Q: What is the target?

A: An antibiotic biosynthesis monooxygenase from Pseudomonadota, possibly just one domain of it. Every structure and outcome here is a computed prediction, and none comes from an assay.

Q: The target sequence is: MIHAHPGRQEDAFQAIQEVVHYVARTKPGFLWSNLAKSTDGKTVVNIEAISGAGKVDEFFSDPVFVEKFRKLDAVSTSEFHTYQVDDLVLPGLPAA

The binder, a nanobody, starts as: EVQLVESGGGLVQAGGSLRLSCVASGIKLSDNFMAWYRQPPGNERDWVATIFRSYTFFADSVKGRFTVSRDNAKNTLYLQMNSLEPEDTATYYCWDSEDNIWGQGTLVTVSS

Folding the sequences together gives this model.
């Protein structure tokens, strides 16, 4: 979850977009990502799927990744969480 | 100016523990990515751990044995090393991402 500084949602989105595109090109285990802007202009969400071969901790050993992440931190405050997928709800089901 | 000074290195027996300190000046640790690296004798510098705010990240080779913490009042970063093995023998460096500044290093020798 990325909390953009006031008026900086687009800058925050572009910064996280650079991070995610770099990860997609360079890091093992990257599967896909959804990047979304909140409709109230305040937040950006990056939801990444990483295979068991992916080591998210090791991203923070890469100076290029860290520099791109620092650009994001200049315009936002980030919350970073790793989740275990517990359920998958597909389209067309009446309740999930 | 930004300065990083490591200390706390020394000789320790395998299975032992050691705590390294990195004192920073000219930066506020709570706002920066900071890292520990190590350079084994005759080898390249390897990443050990990174801290950002309350988040910590570790190389697989040290995960579960090493921890990193900081004392904001003292502007000091710590590396706690437990269950040390001879393979942990290296010069340990503290790194600041914002200014790309390294400390001078502190030598850790783990005897078998």
């Amino acid at each position: 979850m990325i909390h953009a500084h006031p008026g900086r949602q687009e800058d925050a989105f572009q910064a996280i977009q650079e991070v995610v595109h770099y990860v997609a090109r360079t890091k093992p285990g990257f599967l896909w990502s959804n990047l979304a802007k909140s409709t109230d202009g305040k937040t950006v969400v990056n939801i990444e799927a990483i295979s068991g071969a992916g080591k998210v901790d090791e991203f923070f050993s890469d100076p290029v990744f860290v520099e791109k992440f620092r650009k994001l931190d200049a315009v936002s405050t980030s919350e970073f969480h790793t989740y275990q997928v517990d359920d998958l709800v597909l389209p067309g089901l009446p309740a999930a | 100016e930004v300065q990083l000074v490591e200390s706390g290195g020394g000789l320790v027996q395998a299975g032992g523990s050691l705590r390294l300190s990195c004192v920073a000046s000219g930066i506020k640790l709570s706002d920066n990515f900071m890292a520990w690296y190590r350079q084994p004798p005759g080898n390249e510098r390897d990443w050990v751990a990174t801290i950002f705010r309350s988040y910590t990240f570790f190389a697989d080779s040290v995960k579960g044995r090493f921890t990193v913490s900081r004392d904001n009042a003292k502007n000091t970063l710590y590396l706690q090393m437990n269950s040390l093995e001879p393979e942990d023998t290296a010069t340990y460096y503290c790194w600041d991402s914002e200014d790309n500044i390294w400390g001078q290093g502190t030598l850790v020798t783990v005897s078998s």

Where is the site?

A: It spans a helical stretch of the target from D57 to D73, a strand from S76 to E79, and neighbouring loop residues. Numbering is sequential along each chain, with no antibody scheme. Each design is compared with the parent sequence, the best so far.

Q: What does T50→F + F52→N + Y55→M do in the binder's CDR2?

A: The starting binder has no reliable pose, so the old contacts are unknown. The design underperforms in silico. It also finds no clear placement, and no single swap can be blamed.

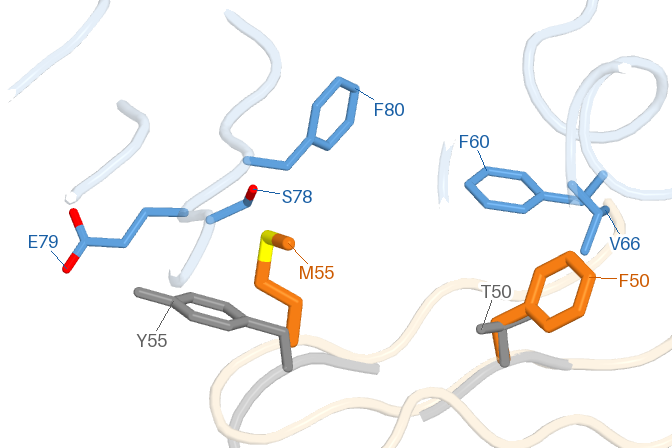
T50→F and Y55→M by target F60, V66 and S78 to F80, old binder overlaid on the new pose, with old side chains gray, new ones orange and target residues blue. Only one of the repeated predictions is pictured each time, with dashes for its possible hydrogen bonds; the discussion ignores those that don't recur across predictions.

Q: And D31→K in CDR1?

A: D31 has no established partner. Reversing its charge leaves the design about level in silico, with the pose still uncertain, so the parent sequence stays.

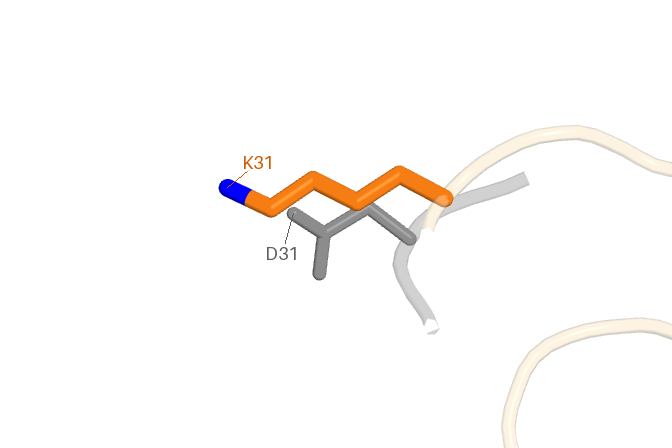
D31→K, with no target residue near enough to draw.

Q: What about Y55→K alone?

A: Y55's contacts are likewise unknown, and this design underperforms in silico. No dependable pose emerges, though a flexible, charged chain may be a poor substitute for a ring.

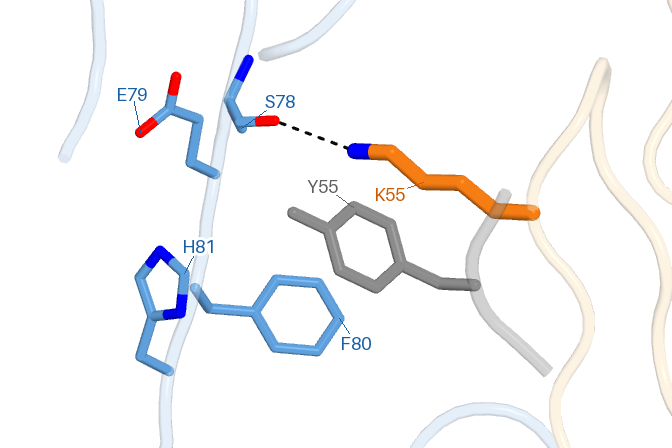
Y55→K beside target S78 to H81.

Q: Y55→F + S97→A + E98→L?

A: These span CDR2 and CDR3, with no known partners. In silico the design matches the parent sequence and is not kept. Its placement remains unresolved, but phenylalanine preserves the ring at 55, which may explain the tolerance.

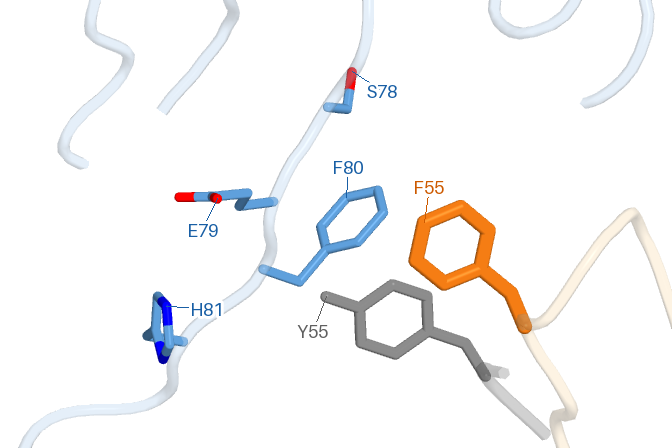
Y55→F beside target S78 to H81.

Q: How does E98→D fare?

A: E98, in CDR3, has no defined contact. The design outperforms in silico and becomes the parent sequence. A credible pose appears, with D98 forming a salt bridge to target R70. The shorter side chain may hold the same charge in a better position.

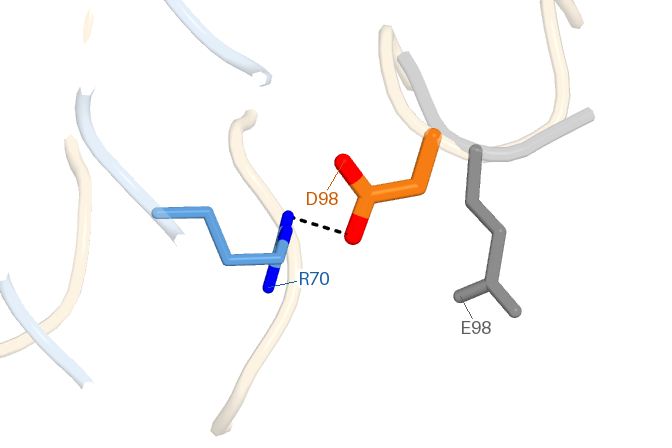
E98→D with target R70, old binder overlaid on the new pose.

Q: What happens with Y55→D?

A: Y55 lies against target F69, S78 and F80 and hydrogen-bonds to the S78 backbone. The swap underperforms in silico. D55 finds no lasting partner, and binder D31 loses its backbone hydrogen bond to target R70, although binder F33 and W47 gain contact with target F60. A small acid probably cannot cover the greasy surface that tyrosine does.

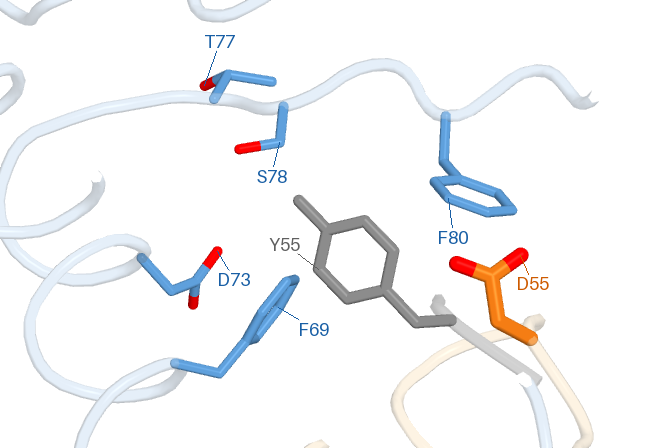
Y55→D among target F69, D73, T77, S78 and F80.

Q: And Y55→D + F58→Y + D99→Y?

A: Y55 has those same contacts, binder F58 makes a backbone hydrogen bond to target D57, and D99 in CDR3 touches nothing consistently. Together the swaps underperform in silico. The pose becomes unreliable, and since Y55→D is a setback alone, little can be said about the other two.

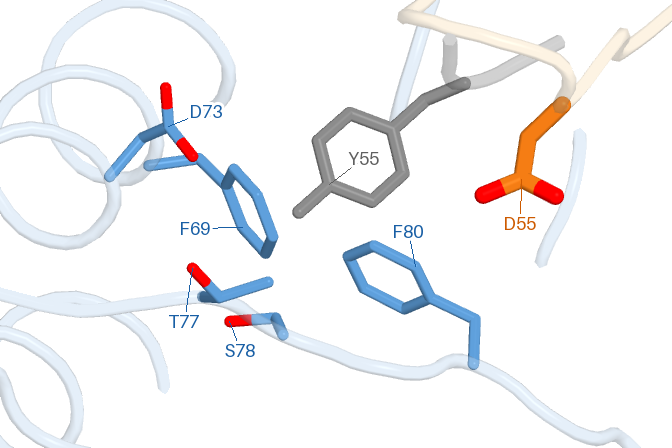
Y55→D, from the combined design, near target F69, D73, T77, S78 and F80.

Q: What about F52→Y + F58→Y + S97→A?

A: F52 rests on target F69 and D73, F58 has its backbone bond to target D57, and S97 grazes target P63 and V66. The result is a tie in silico, so nothing carries forward. Y52 adds contact with target R70 and a hydrogen bond to D73, Y58 keeps the backbone bond, and A97 loses touch. An extra hydrogen bond apparently need not bring a gain.

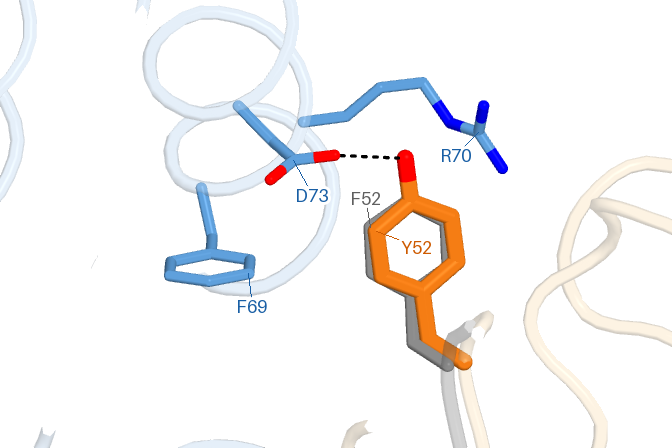
F52→Y with target F69, R70 and D73.

Q: And F33→I + F52→Y + F58→Y?

A: F33, in CDR1, presses against target V66, F69 and R70, while F52 and F58 sit as just described. This design outperforms by a wide margin in silico, and all three swaps enter the parent sequence.

I33 keeps target F69 and R70 but leaves V66. Y52 now reaches target S78 and F80 as well, hydrogen-bonding to D73 and the S78 backbone, and Y58 keeps its bond. Binder W47, R53 and Y55 gain target F60, T77 and E79, respectively. Binder Y55 leaves target F69, and the hydrogen bonds of binder D31 and T50 to target R70 and F60 disappear. The tyrosines bring no gain in the previous design, so the smaller I33 may be what lets the binder settle toward the strand.

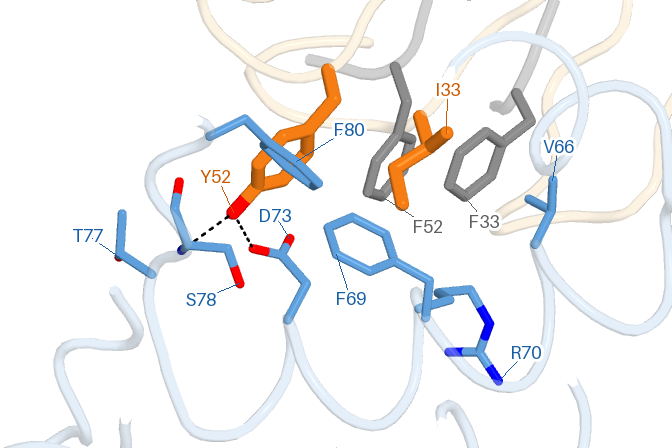
F33→I and F52→Y with target V66, F69, R70, D73, T77, S78 and F80.

Q: What does S97→A do by itself?

A: S97 only brushes target V66 and R70. In silico the swap makes no real difference and is not kept. Alanine brushes the same residues, suggesting the hydroxyl is dispensable.

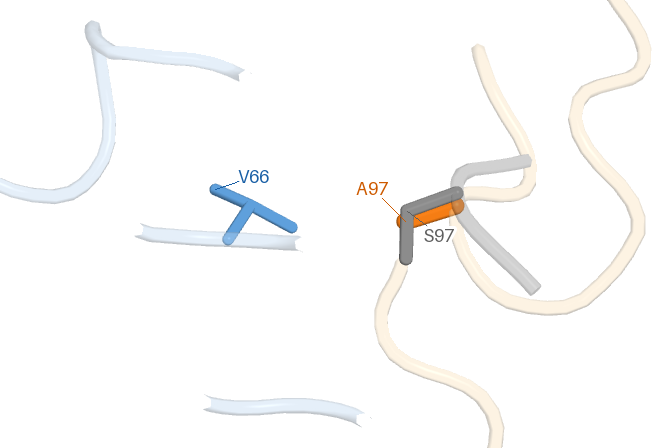
S97→A beside target V66.

Q: And S97→G?

A: From those same light contacts, the design underperforms badly in silico. G97 retains only a faint touch on target V66, which binder I33 now also meets. The contacts hardly explain so large a drop, but glycine may make CDR3 too flexible.

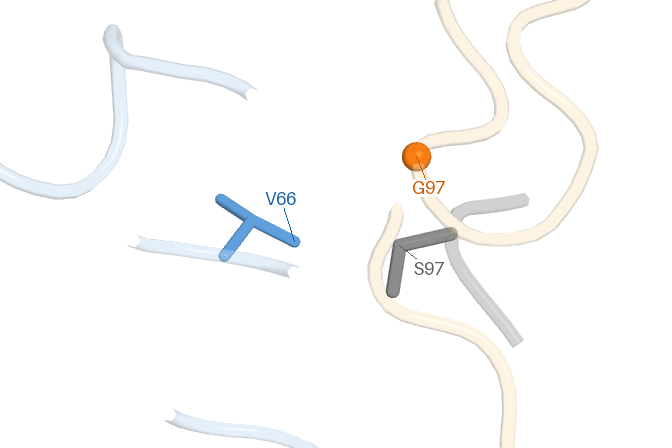
S97→G beside target V66.

Q: How about I33→W + S97→F?

A: I33 sits against target F69 and R70, with S97 skimming V66 and R70. The pair underperforms by a large margin in silico, and no trustworthy pose remains. Big rings probably crowd the helix, though either swap could be responsible.

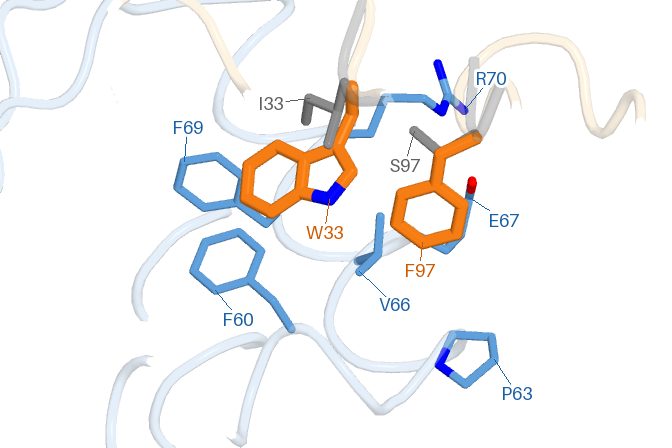
I33→W and S97→F overlaid on the earlier pose, near target F60, P63, V66, E67, F69 and R70.

Q: D31→F + S97→A?

A: D31 just grazes target D73, and S97 lightly touches V66 and R70. In silico the design outperforms, and both swaps join the parent sequence. F31 has no stable partner, and A97 keeps the light contacts. Binder N32 gains a hydrogen bond to target D73, although binder D98 now lies near that like charge and Y55 loses a hydrogen bond to the target F80 backbone.

Since S97→A alone is neutral, D31→F probably matters, perhaps by removing an acid near target D73. That is tentative, as D31→K does nothing for the poorly placed starting binder.

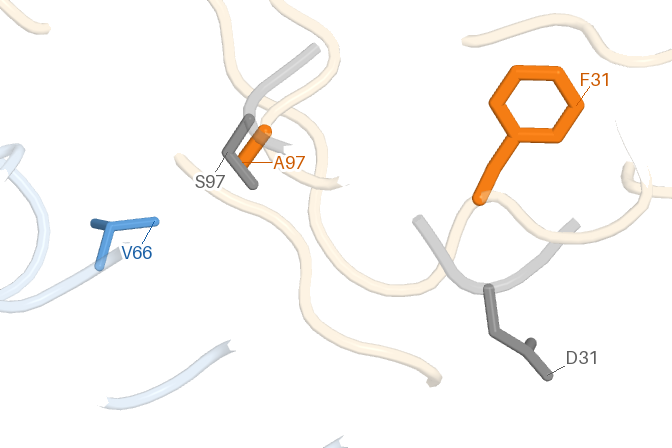
D31→F and S97→A, with target V66.

Q: What does F57→L do in CDR2?

A: Binder F57 nestles against target D57, F60 and F80. With leucine the design underperforms severely in silico, and its placement becomes uncertain. Hydrophobicity alone seems insufficient here, and a broad, flat ring is probably needed to meet the target's phenylalanines.

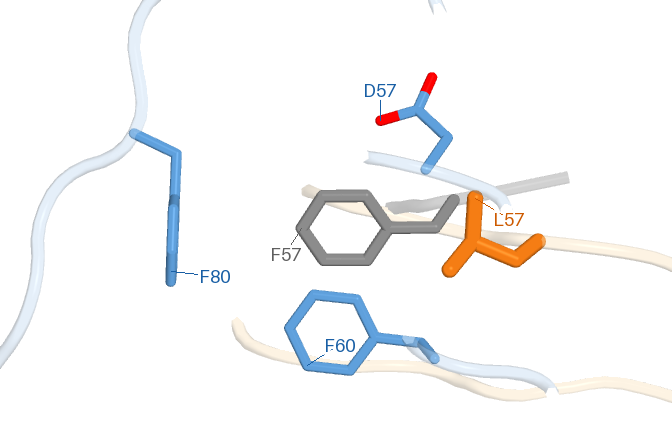
Binder F57→L with target D57, F60 and F80.

Q: And M34→L + Y55→E + N100→D?

A: Y55 leans on target E79 and F80, while M34 in CDR1 and N100 in CDR3 have no regular partners. The combination underperforms in silico. E55 keeps only F80, and L34 and D100 stay out of contact. Binder N32 loses its bond to target D73, while D98 gains packing against R70. Trading a ring for an acid beside target E79 is a plausible cause, but it is not isolated.

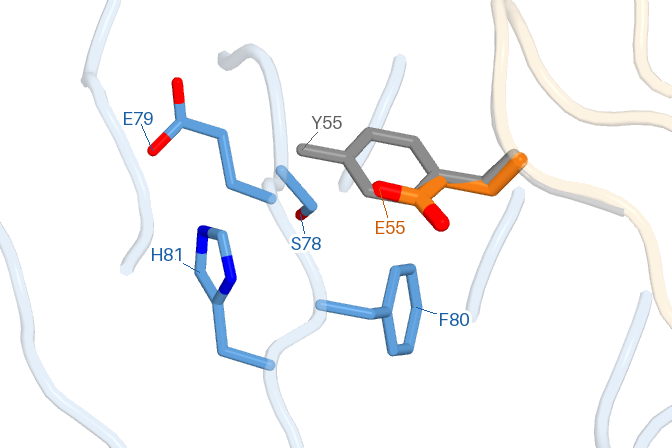
Y55→E beside target S78 to H81.

Q: What about T50→S + Y55→L + Y58→W?

A: Binder T50 contacts target F60, Y55 covers E79 and F80, and Y58 bonds through the backbone to target D57. In silico this design underperforms heavily, with no convincing pose. Losing threonine's methyl or the ring at 55 could thin the packing, and tryptophan may be too bulky, but the effects cannot be separated.

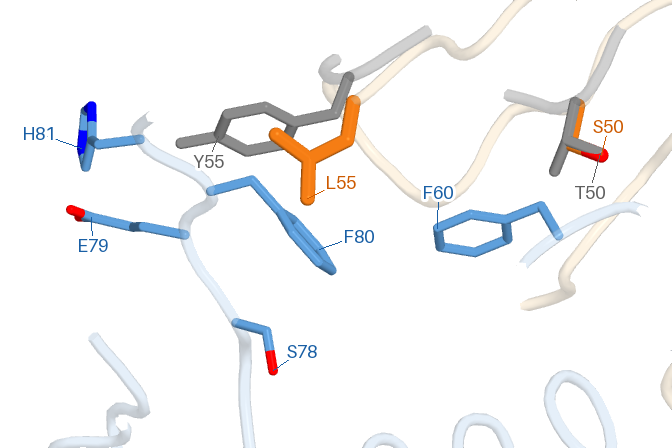
T50→S and Y55→L overlaid on the earlier pose, near target F60 and S78 to H81.

Q: And I33→F?

A: I33 lies on target F69 and R70. Restoring the original residue underperforms sharply in silico. F33 touches more, adding target F60 and V66, and binder Y37 and T50 gain hydrogen bonds to the backbone of target S61 and F60, respectively. But binder Y52 loses its packing and hydrogen bond at target S78, and binder F57 loses target F80. This swap isolates position 33, where the larger ring seems to favor the helix at the strand's expense.

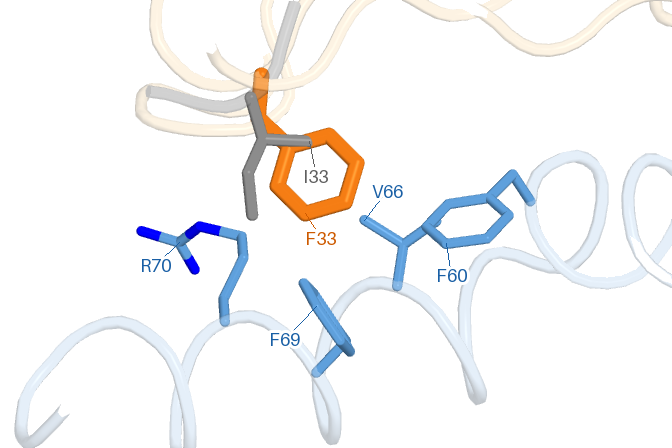
I33→F with target F60, V66, F69 and R70.

Q: Which design is best overall?

A: The one carrying D31→F + F33→I + F52→Y + F58→Y + S97→A + E98→D. It far outperforms the start in silico and has a confidently predicted interface.

Its sequence is: EVQLVESGGGLVQAGGSLRLSCVASGIKLSFNIMAWYRQPPGNERDWVATIYRSYTFYADSVKGRFTVSRDNAKNTLYLQMNSLEPEDTATYYCWDADDNIWGQGTLVTVSS

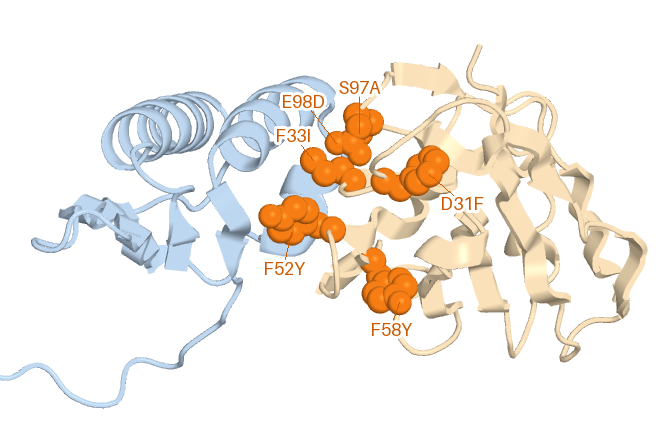
The whole final complex, target pale blue and binder pale orange, with side chains that differ from the start as orange spheres.

Q: So what does this target want from a binder?

A: The predictions favor covering target F60, F69 and F80 while reaching both helix and strand. That means a compact hydrophobic isoleucine at binder 33, phenylalanine at 57, an aromatic ring at 55, and a tyrosine at 52 that hydrogen-bonds to target D73 and the S78 backbone. Binder W47 and T50 add packing against target F60, and W95 against V66.

Polar contacts surround this core in the model. Binder N32 and R53 engage target D73, while framework D60 and K63 form salt bridges with target K55 and D57, respectively. Aspartate is preferred to glutamate at binder 98, though its early salt bridge is absent from the final interface. Position 97 suits alanine or serine, and phenylalanine at 31 appears helpful without a steady contact of its own.

The predictions disfavor large rings at binder 33, charges at 55, leucine at 57, glycine at 97, and extra helix contacts that cost the hold on target S78 and F80.